# Side-chain swaps in a minibinder against a PIN domain protein

The target is a PIN domain-containing protein from the Telluria group.

Target sequence: MALVLFDTNILIDALKGYKVALDELEYWNEPAISAITWMELFAGAKPDDIDELTRFIADFGFEIIHTDDGIMAAAAHIRGKSIRQGPKIALPDAIIMATSIARGLILITRNKKDFKGPHVRIPYELETTTSVKTVNVVPRGTPRPL

Starting binder sequence: SRSYLVESRARMIMKRRLRKVPDDPERRDEMVDEFRKEARDLLRRAGMSPEEQDRKVDELLATLRRLIDAVLAARARQ

The predicted pose of the binder on its target:
């Protein structure tokens, strides 16, 4: 049973070897990703990298959460509301958000612009000047507060 | 870094194995051997020399054995 849902940008950072992303992935006991994240990673991978990407997913033990009728309906609602009321949320992000809500998961992402809510964790930020560096690393606390 | 990624993957493989520590000592020996093979394969695919593979696998096995002992000790206290 998954406890946290990782957004695509965290996995991309981990694949680049960023320590803060890898530490975040290691901290949580039951990691999951949306089928959308899986598709984004594999669509972006070069053919030569497919085997290692497959093994990376397996090594970290991600549960892959597919859409079902409930997630589909919730994602449509989130997207539709955003179109009417702004700011617009892209459908892939709406599916990820709907997945986190439907499964009661902490959503871990760098995208603080599009993902709002008490269940959203922004574990770090990237500062983009002439090079990328991590900033504003957020402490994780205990995985199971008692 | 790429080295940190490889080490992180090895630790995650270990973490998954530790969730299923067998009570039977023979089954635990099998688990340790399976982890050794998985860890060595990961290091080999990452391009490490045979000598560095040996050193890193030994370090990972020492850690795994300490953590197995901790898991068993925690079970005995329950």
């Amino acid at each position: 049973m998954a406890l946290v849902l990782f957004d695509t940008n965290i996995l991309i950072d981990a694949l680049k070897g960023y320590k803060v992303a890898l530490d975040e992935l290691e901290y949580w006991n039951e990691p999951a990703i949306s089928a959308i994240t899986w598709m984004e990673l594999f669509a972006g991978a070069k053919p030569d990298d497919i085997d290692e990407l497959t093994r990376f997913i397996a090594d970290f033990g991600f549960e892959i959460i597919h859409t079902d009728d409930g997630i589909m309906a919730a994602a449509a609602h989130i997207r539709g509301k955003s179109i009417r009321q702004g700011p617009k949320i892209a459908l892939p992000d709406a599916i990820i958000m709907a997945t986190s809500i439907a499964r009661g998961l902490i959503l871990i992402t760098r995208n603080k612009k599009d993902f709002k809510g008490p269940h959203v964790r922004i574990p770090y930020e990237l500062e983009t000047t002439t090079s990328v560096k991590t900033v504003n690393v957020v402490p994780r606390g205990t995985p199971r507060p008692l | 870094s790429r080295s940190y990624l490889v080490e992180s993957r090895a630790r995650m493989i270990m973490k998954r194995r530790l969730r299923k520590v067998p009570d039977d000592p023979e089954r635990r020996d099998e688990m340790v051997d399976e982890f050794r093979k998985e860890a060595r394969d990961l290091l080999r695919r990452a391009g490490m020399s045979p000598e560095e593979q040996d050193r890193k696998v030994d370090e990972l096995l020492a850690t795994l054995r300490r953590l197995i002992d901790a898991v068993l000790a925690a079970r005995a206290r329950q």

All structures and binding effects described here are computer predictions, not measurements.

## Round 1: S8→I/M12→Y/D41→Q

Binder S8 touches target L22 and hydrogen-bonds to E26, M12 lies against target E26 and F60, and D41 forms a salt bridge with target R55. The change is predicted to hurt binding badly, so the starting binder remains the working design.

I8 adds contact with target F60, and Y12 reaches the target's W28–P31 loop. However, Q41 has no steady partner, and binder L5 leaves target L15. The added bulk may disturb how the first helix sits.

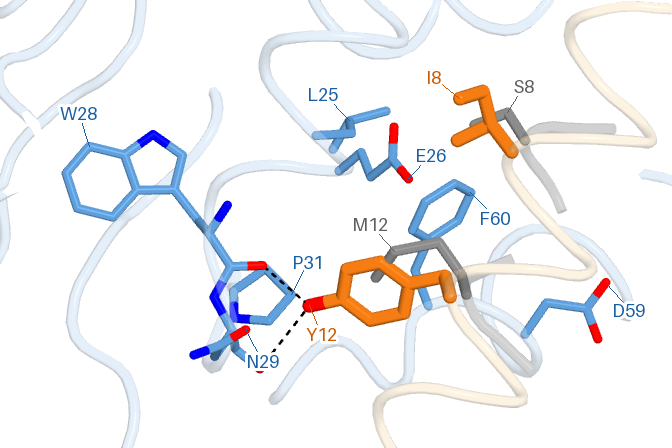
M12→Y and S8→I near target E26, W28 and F60, with old side chains gray, new ones orange and target residues blue. Dashes in these pictures mark polar contacts in a single prediction; some don't hold up in repeat predictions, and the text doesn't count them.

## Round 2: S1→H/L5→V/I13→H

Binder S1 makes a backbone hydrogen bond with target G17, L5 nestles among target L15, L22 and F56, and I13 touches target D59. The prediction is a worse binder, and the swaps are dropped.

H13 gains a hydrogen bond to target D59, but H1 loses its hold and V5 reaches only F56. Binder Y4 also loses much of its contact. Valine is probably too short to span this hydrophobic patch.

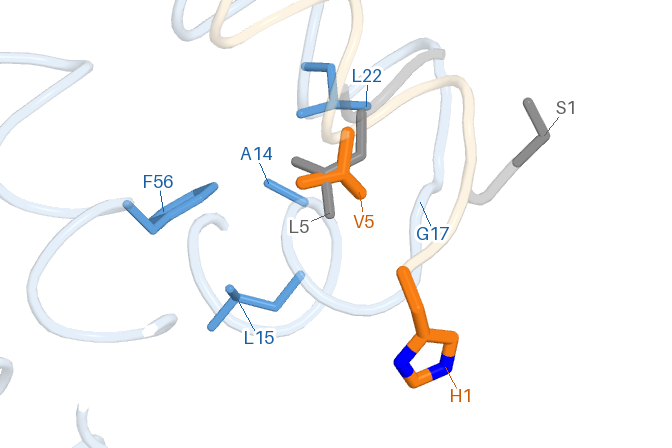
L5→V and S1→H beside target L15, G17, L22 and F56.

## Round 3: S1→R/Y4→M/L42→H

Binder S1 bonds to target G17, Y4 lies along target K19, L22 and D23, hydrogen-bonding to the last, and L42 grazes target D59. This binder is a much weaker predicted hit than the working design and is set aside.

R1 touches target G17 without the backbone bond, M4 keeps only target K19, and H42 still grazes D59. The salt bridges from binder D41 and R45 also disappear, so the cost may be spread across the interface.

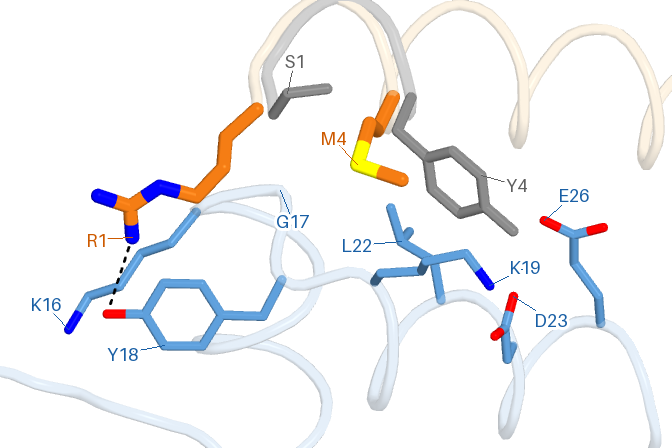
Y4→M and S1→R near target G17, K19, L22 and D23.

## Round 4: L5→A/R11→A

Binder L5 fills the patch formed by target L15, L22 and F56, while R11 pairs with target E26. With both swaps, predicted binding weakens sharply, and neither is kept.

The variant cannot be placed on the target with confidence. Alanine offers neither leucine's hydrophobic reach nor arginine's charge, and either loss could be responsible.

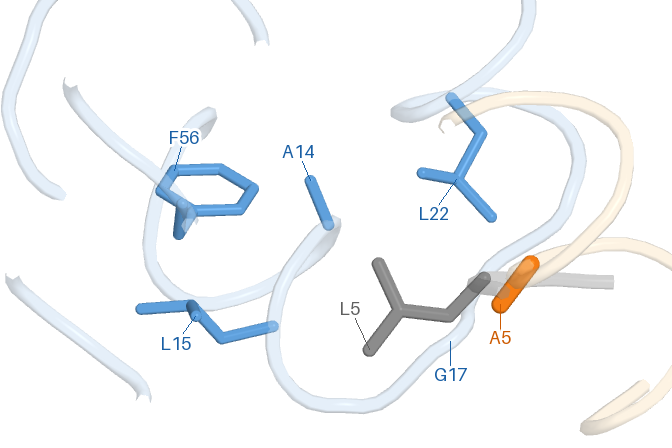
L5→A beside target L15, L22 and F56.

## Round 5: L5→I/I13→V

Binder L5 contacts target L15, L22 and F56, and I13 rests against target D59. The variant should bind far less avidly than the working design, which stays in place.

V13 still touches target D59, but I5 retains only L22. Isoleucine matches leucine in size but branches nearer the backbone, which suggests that shape matters at position 5.

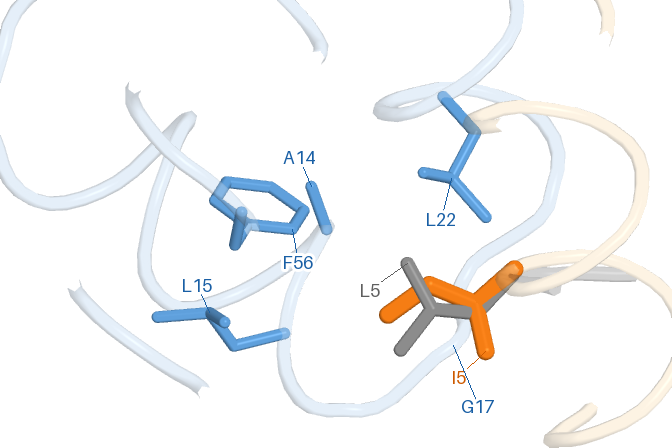
L5→I with target L15, L22 and F56.

## Round 6: M12→R/K15→R/D23→G

Binder M12 lies against target E26 and F60. Binder K15 hydrogen-bonds to target N29 and the backbone of E26 and W28, while binder D23 has no steady target contact. The variant shows a loss in predicted affinity and is not carried forward.

R12 bonds to the backbone of target W28 and N29 and keeps F60 but leaves E26. R15 loses the bond to W28, G23 makes no steady contact, and binder D41 loses its salt bridge. Two bulky positive groups may compete for the same target loop.

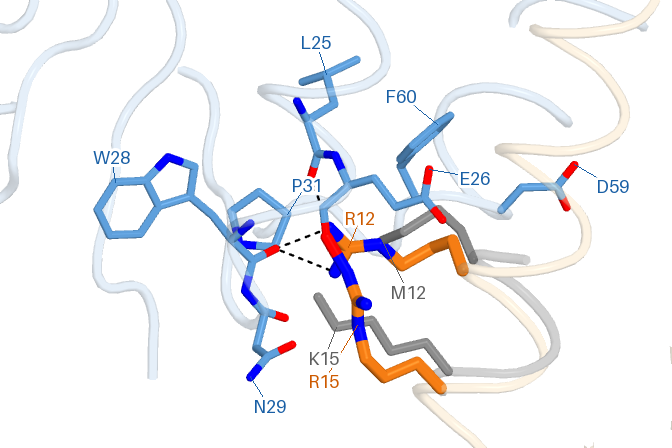
M12→R and K15→R near target E26, W28, N29 and F60.

## Round 7: R9→S/M12→F

Binder R9 forms salt bridges with target E52 and D59 and lies across F56 and F60. Binder M12 shares target F60 and also touches E26. The change is expected to hurt binding severely and is discarded.

No reliable arrangement of the complex emerges. Serine is probably too small to cover the target's aromatic rings, and phenylalanine may fit less easily than flexible methionine.

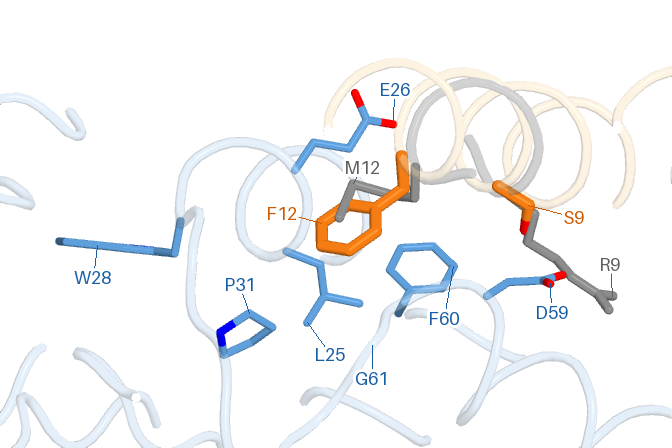
M12→F and R9→S near target E26, D59 and F60.

## Round 8: R16→Q/R19→K

Binder R16 rests on target D59 and hydrogen-bonds to the backbone of A58 and D59, while R19 bonds to the backbone of target N29. The prediction is a better binder, and it becomes the working design.

K19 preserves the bond to target N29, while Q16 only brushes D59, F60 and G61. The contacts do not explain the gain, though smaller side chains may be easier to accommodate at this edge.

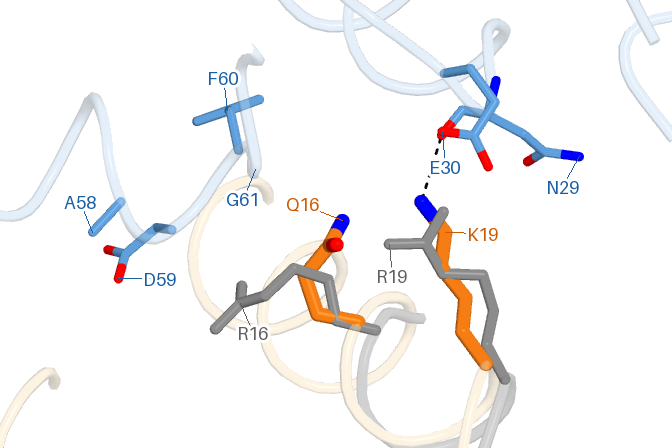
R16→Q and R19→K near target N29, E30, D59 and G61.

## Round 9: R9→K/D41→N

Binder R9 pairs with target E52 and D59 and covers F56 and F60, while D41 pairs with target R55. This variant is a far weaker predicted hit, so the round 8 design stands.

K9 touches target F56, D59 and F60 but forms no salt bridge. N41 loses its partner, and binder R45 parts from target E52. Positive charge alone seems insufficient at position 9, although the swap at 41 may share the cost.

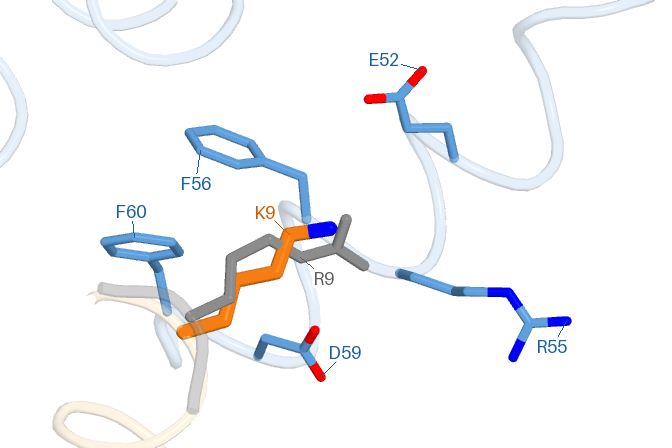
R9→K among target E52, F56, D59 and F60.

## Round 10: Y4→F/L5→A

Binder Y4 contacts target K19, L22 and D23, and L5 contacts target L15, L22 and F56. With these swaps, modelled binding weakens greatly, and the working design is unchanged.

F4 lacks the hydroxyl that bonded to target D23, and A5 only skims G17 and L22. Binder S1, R9 and D41 lose contacts too. Emptying the leucine's space plausibly loosens the whole helix.

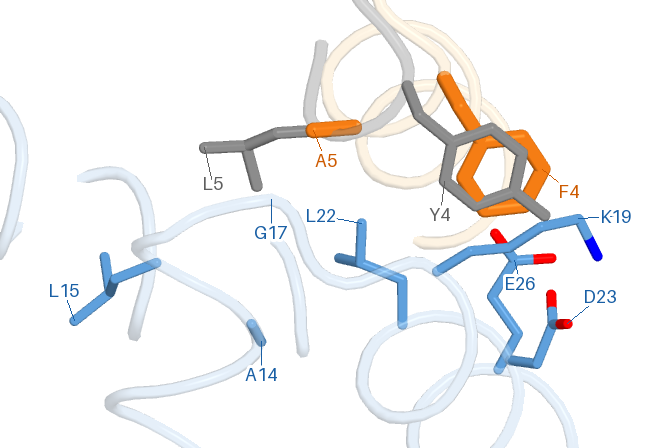
Y4→F and L5→A near target L15, K19, L22 and D23.

## Round 11: Y4→E/S8→V/R9→H

Binder Y4 lies along target K19, L22 and D23, and S8 meets target L22 and E26. Binder R9 spans target E52, F56, D59 and F60. The variant should bind more avidly than the working design and takes its place.

E4 touches only target K19, while V8 contacts L22, E26 and F60. H9 sits against target R55, D59 and F60, hydrogen-bonding to D59. Binder D41 and R45 lose their salt bridges, but R2 now pairs with target E52 and bonds to the backbone of L15. Added hydrophobic contact and the recruitment of R2 may explain the gain, though no single swap can be credited.

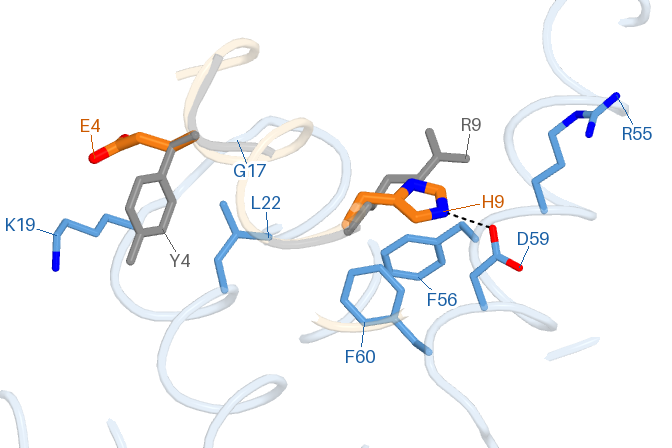
R9→H and Y4→E near target K19, R55, D59 and F60.

## Round 12: M12→W/K15→Y/Q16→Y

Binder M12 touches target E26 and F60, K15 hydrogen-bonds to target E26, W28 and N29, and Q16 rests on target G61. The computed result is a large loss in affinity, so the round 11 design stays.

The binder's position becomes uncertain. Three large rings probably crowd this stretch, and tyrosine cannot replace lysine's charged amino group among the target's backbone oxygens.

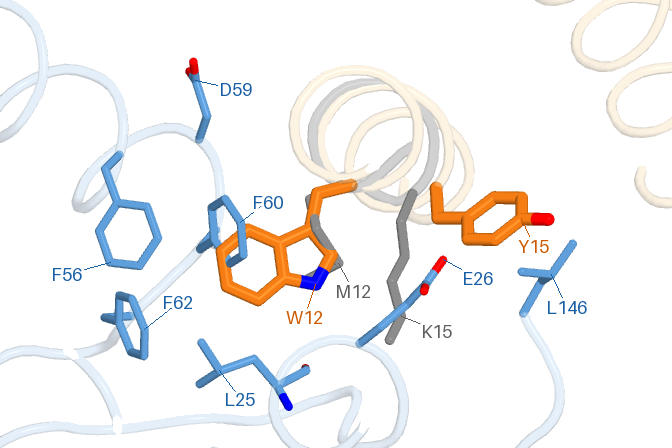
M12→W and K15→Y, with the variant laid onto the earlier design's pose, near target L25, E26, F60 and L146.

## Round 13: R2→L/E4→N/K19→R

Binder R2 engages target L15 and E52, and E4 touches target K19. The binder's own K19 bonds to the backbone of target N29 and, in the working design, pairs with E30. The change is predicted to hurt binding substantially and is dropped.

The binder shifts. L2 lies against target L15, D49, E52 and L53, N4 meets target L22, and R19 only grazes target N29. Binder L5 trades target L22 for A14. Losing salt bridges at both ends of the helix may let it slide.

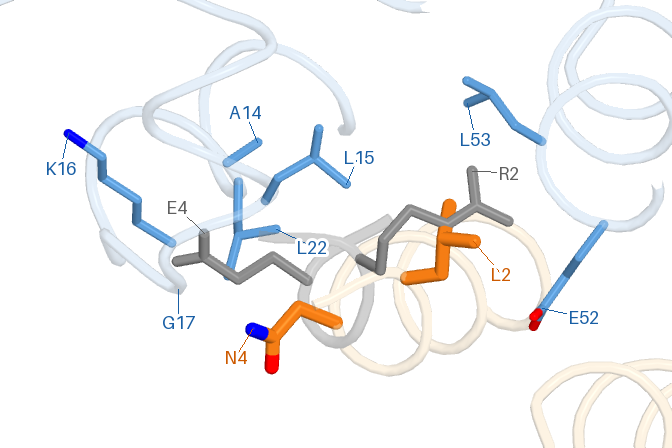
R2→L and E4→N, with the old binder laid onto the new pose, near target L15, L22, E52 and L53.

## Round 14: M12→F/K19→R

Binder M12 contacts target E26 and F60, and binder K19 holds target N29 and E30. The prediction is a much worse binder, and both swaps are left behind.

F12 adds target L25, while R19 keeps the E30 salt bridge but loses N29. Binder L5 leaves target F56, and K15 loses its bonds to the target backbone. The rigid ring may gain local contact at its neighbors' expense.

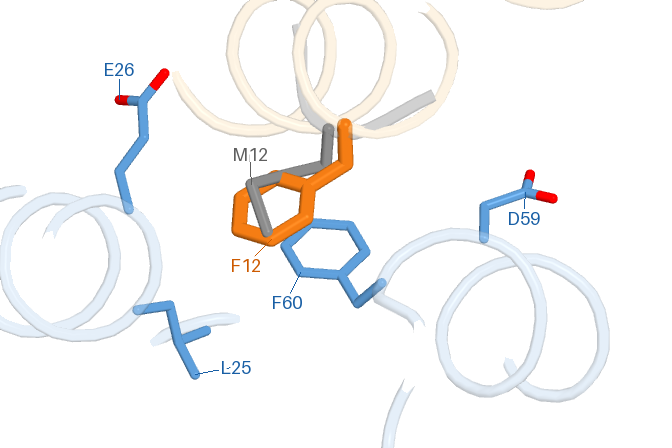
M12→F among target L25, E26, D59 and F60.

## Round 15: V8→A/H9→R/Q16→R

Binder V8 touches target L22, E26 and F60, H9 contacts target R55, D59 and F60, and Q16 meets target G61. This binder is a much weaker predicted hit and is not adopted.

R9 and R16 recover their earlier salt bridges and backbone bonds, respectively, and binder R45 rejoins target E52. However, A8 no longer reaches target F60, and binder R2 loses L15 and E52. The restored pairings apparently do not repay those losses.

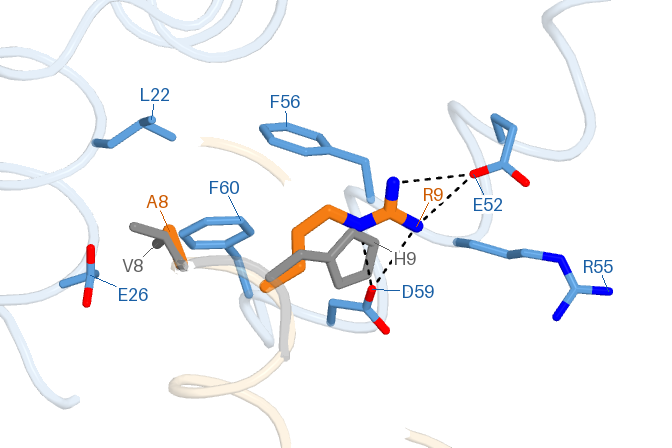
H9→R and V8→A near target L22, E52, D59 and F60.

## Round 16: S1→K/E4→L/V8→I

Binder S1 bonds to target G17, E4 lies beside target K19, and V8 fits among target L22, E26 and F60. With these swaps, predicted binding weakens steeply, and the working design is retained.

No dependable binding position is found. Isoleucine also accompanies a large loss in round 1, hinting at a size limit at position 8, but neither round tests it alone.

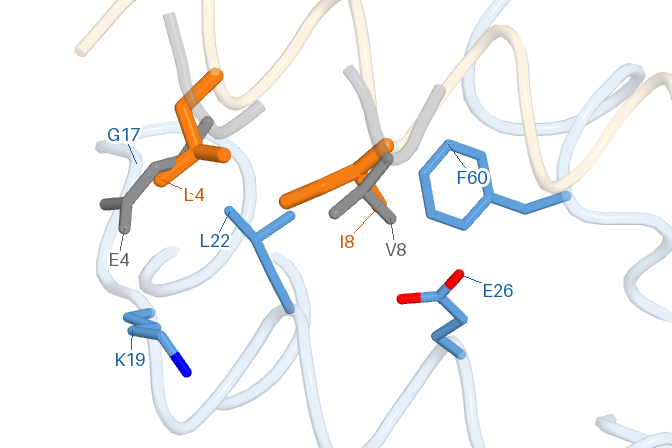
V8→I and E4→L, with the variant laid onto the earlier design's pose, near target K19, L22, E26 and F60.

## Round 17: R2→P/R45→A/L67→F

Binder R2 bonds to the backbone of target L15 and pairs with E52. Binder R45 touches the like-charged target R55, and L67 has no steady target contact. The variant should bind less avidly than the working design and is set aside.

None of the new residues holds a steady contact with the target. Losing the R2 interactions probably outweighs any relief from removing the repulsion at position 45.

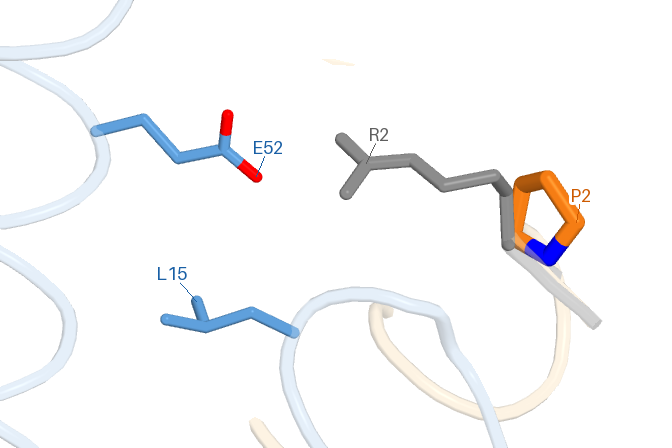
R2→P beside target L15 and E52.

## The final design

The best predicted binder is the round 11 design, which carries Y4→E/S8→V/R9→H/R16→Q/R19→K and has a confidently modelled interface.

Final binder sequence: SRSELVEVHARMIMKQRLKKVPDDPERRDEMVDEFRKEARDLLRRAGMSPEEQDRKVDELLATLRRLIDAVLAARARQ

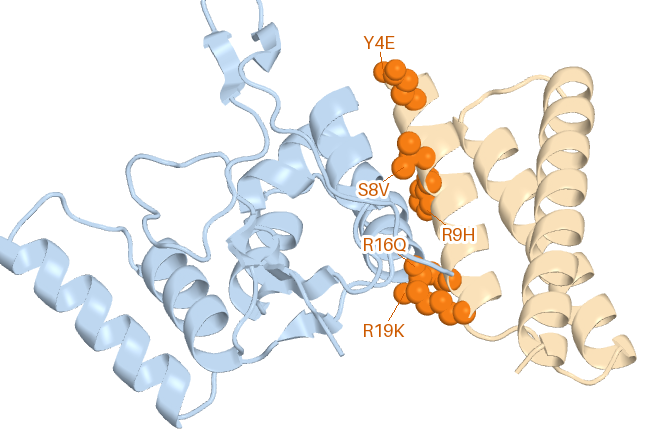
The final complex, with the target pale blue, the binder pale orange and side chains that differ from the start shown as orange spheres.

## What this target wants from a binder

The predictions favor a first helix with closely fitted hydrophobic side chains across target L15, L22, F56 and F60. That means leucine at binder position 5, valine at 8 and flexible methionine at 12. Every variant that replaces L5 or M12 fares worse, although each also carries other swaps.

Around this core, the predictions favor positive side chains facing the target's acids and backbone oxygens: binder R2 at target E52 and L15, R11 at E26, K15 at the E26–N29 stretch, and K19 at N29 and E30. Binder S1 adds a backbone bond to target G17. Histidine at 9 hydrogen-bonds to target D59 and is favored in company with E4 and V8, as glutamine at 16 is with K19.

The predictions argue against shorter or β-branched residues at position 5, aromatic rings or arginine at 12, and removing R2 once it engages the target. They also caution against keeping every salt bridge on principle, since the best design gives up those that R9, D41 and R45 make at the start.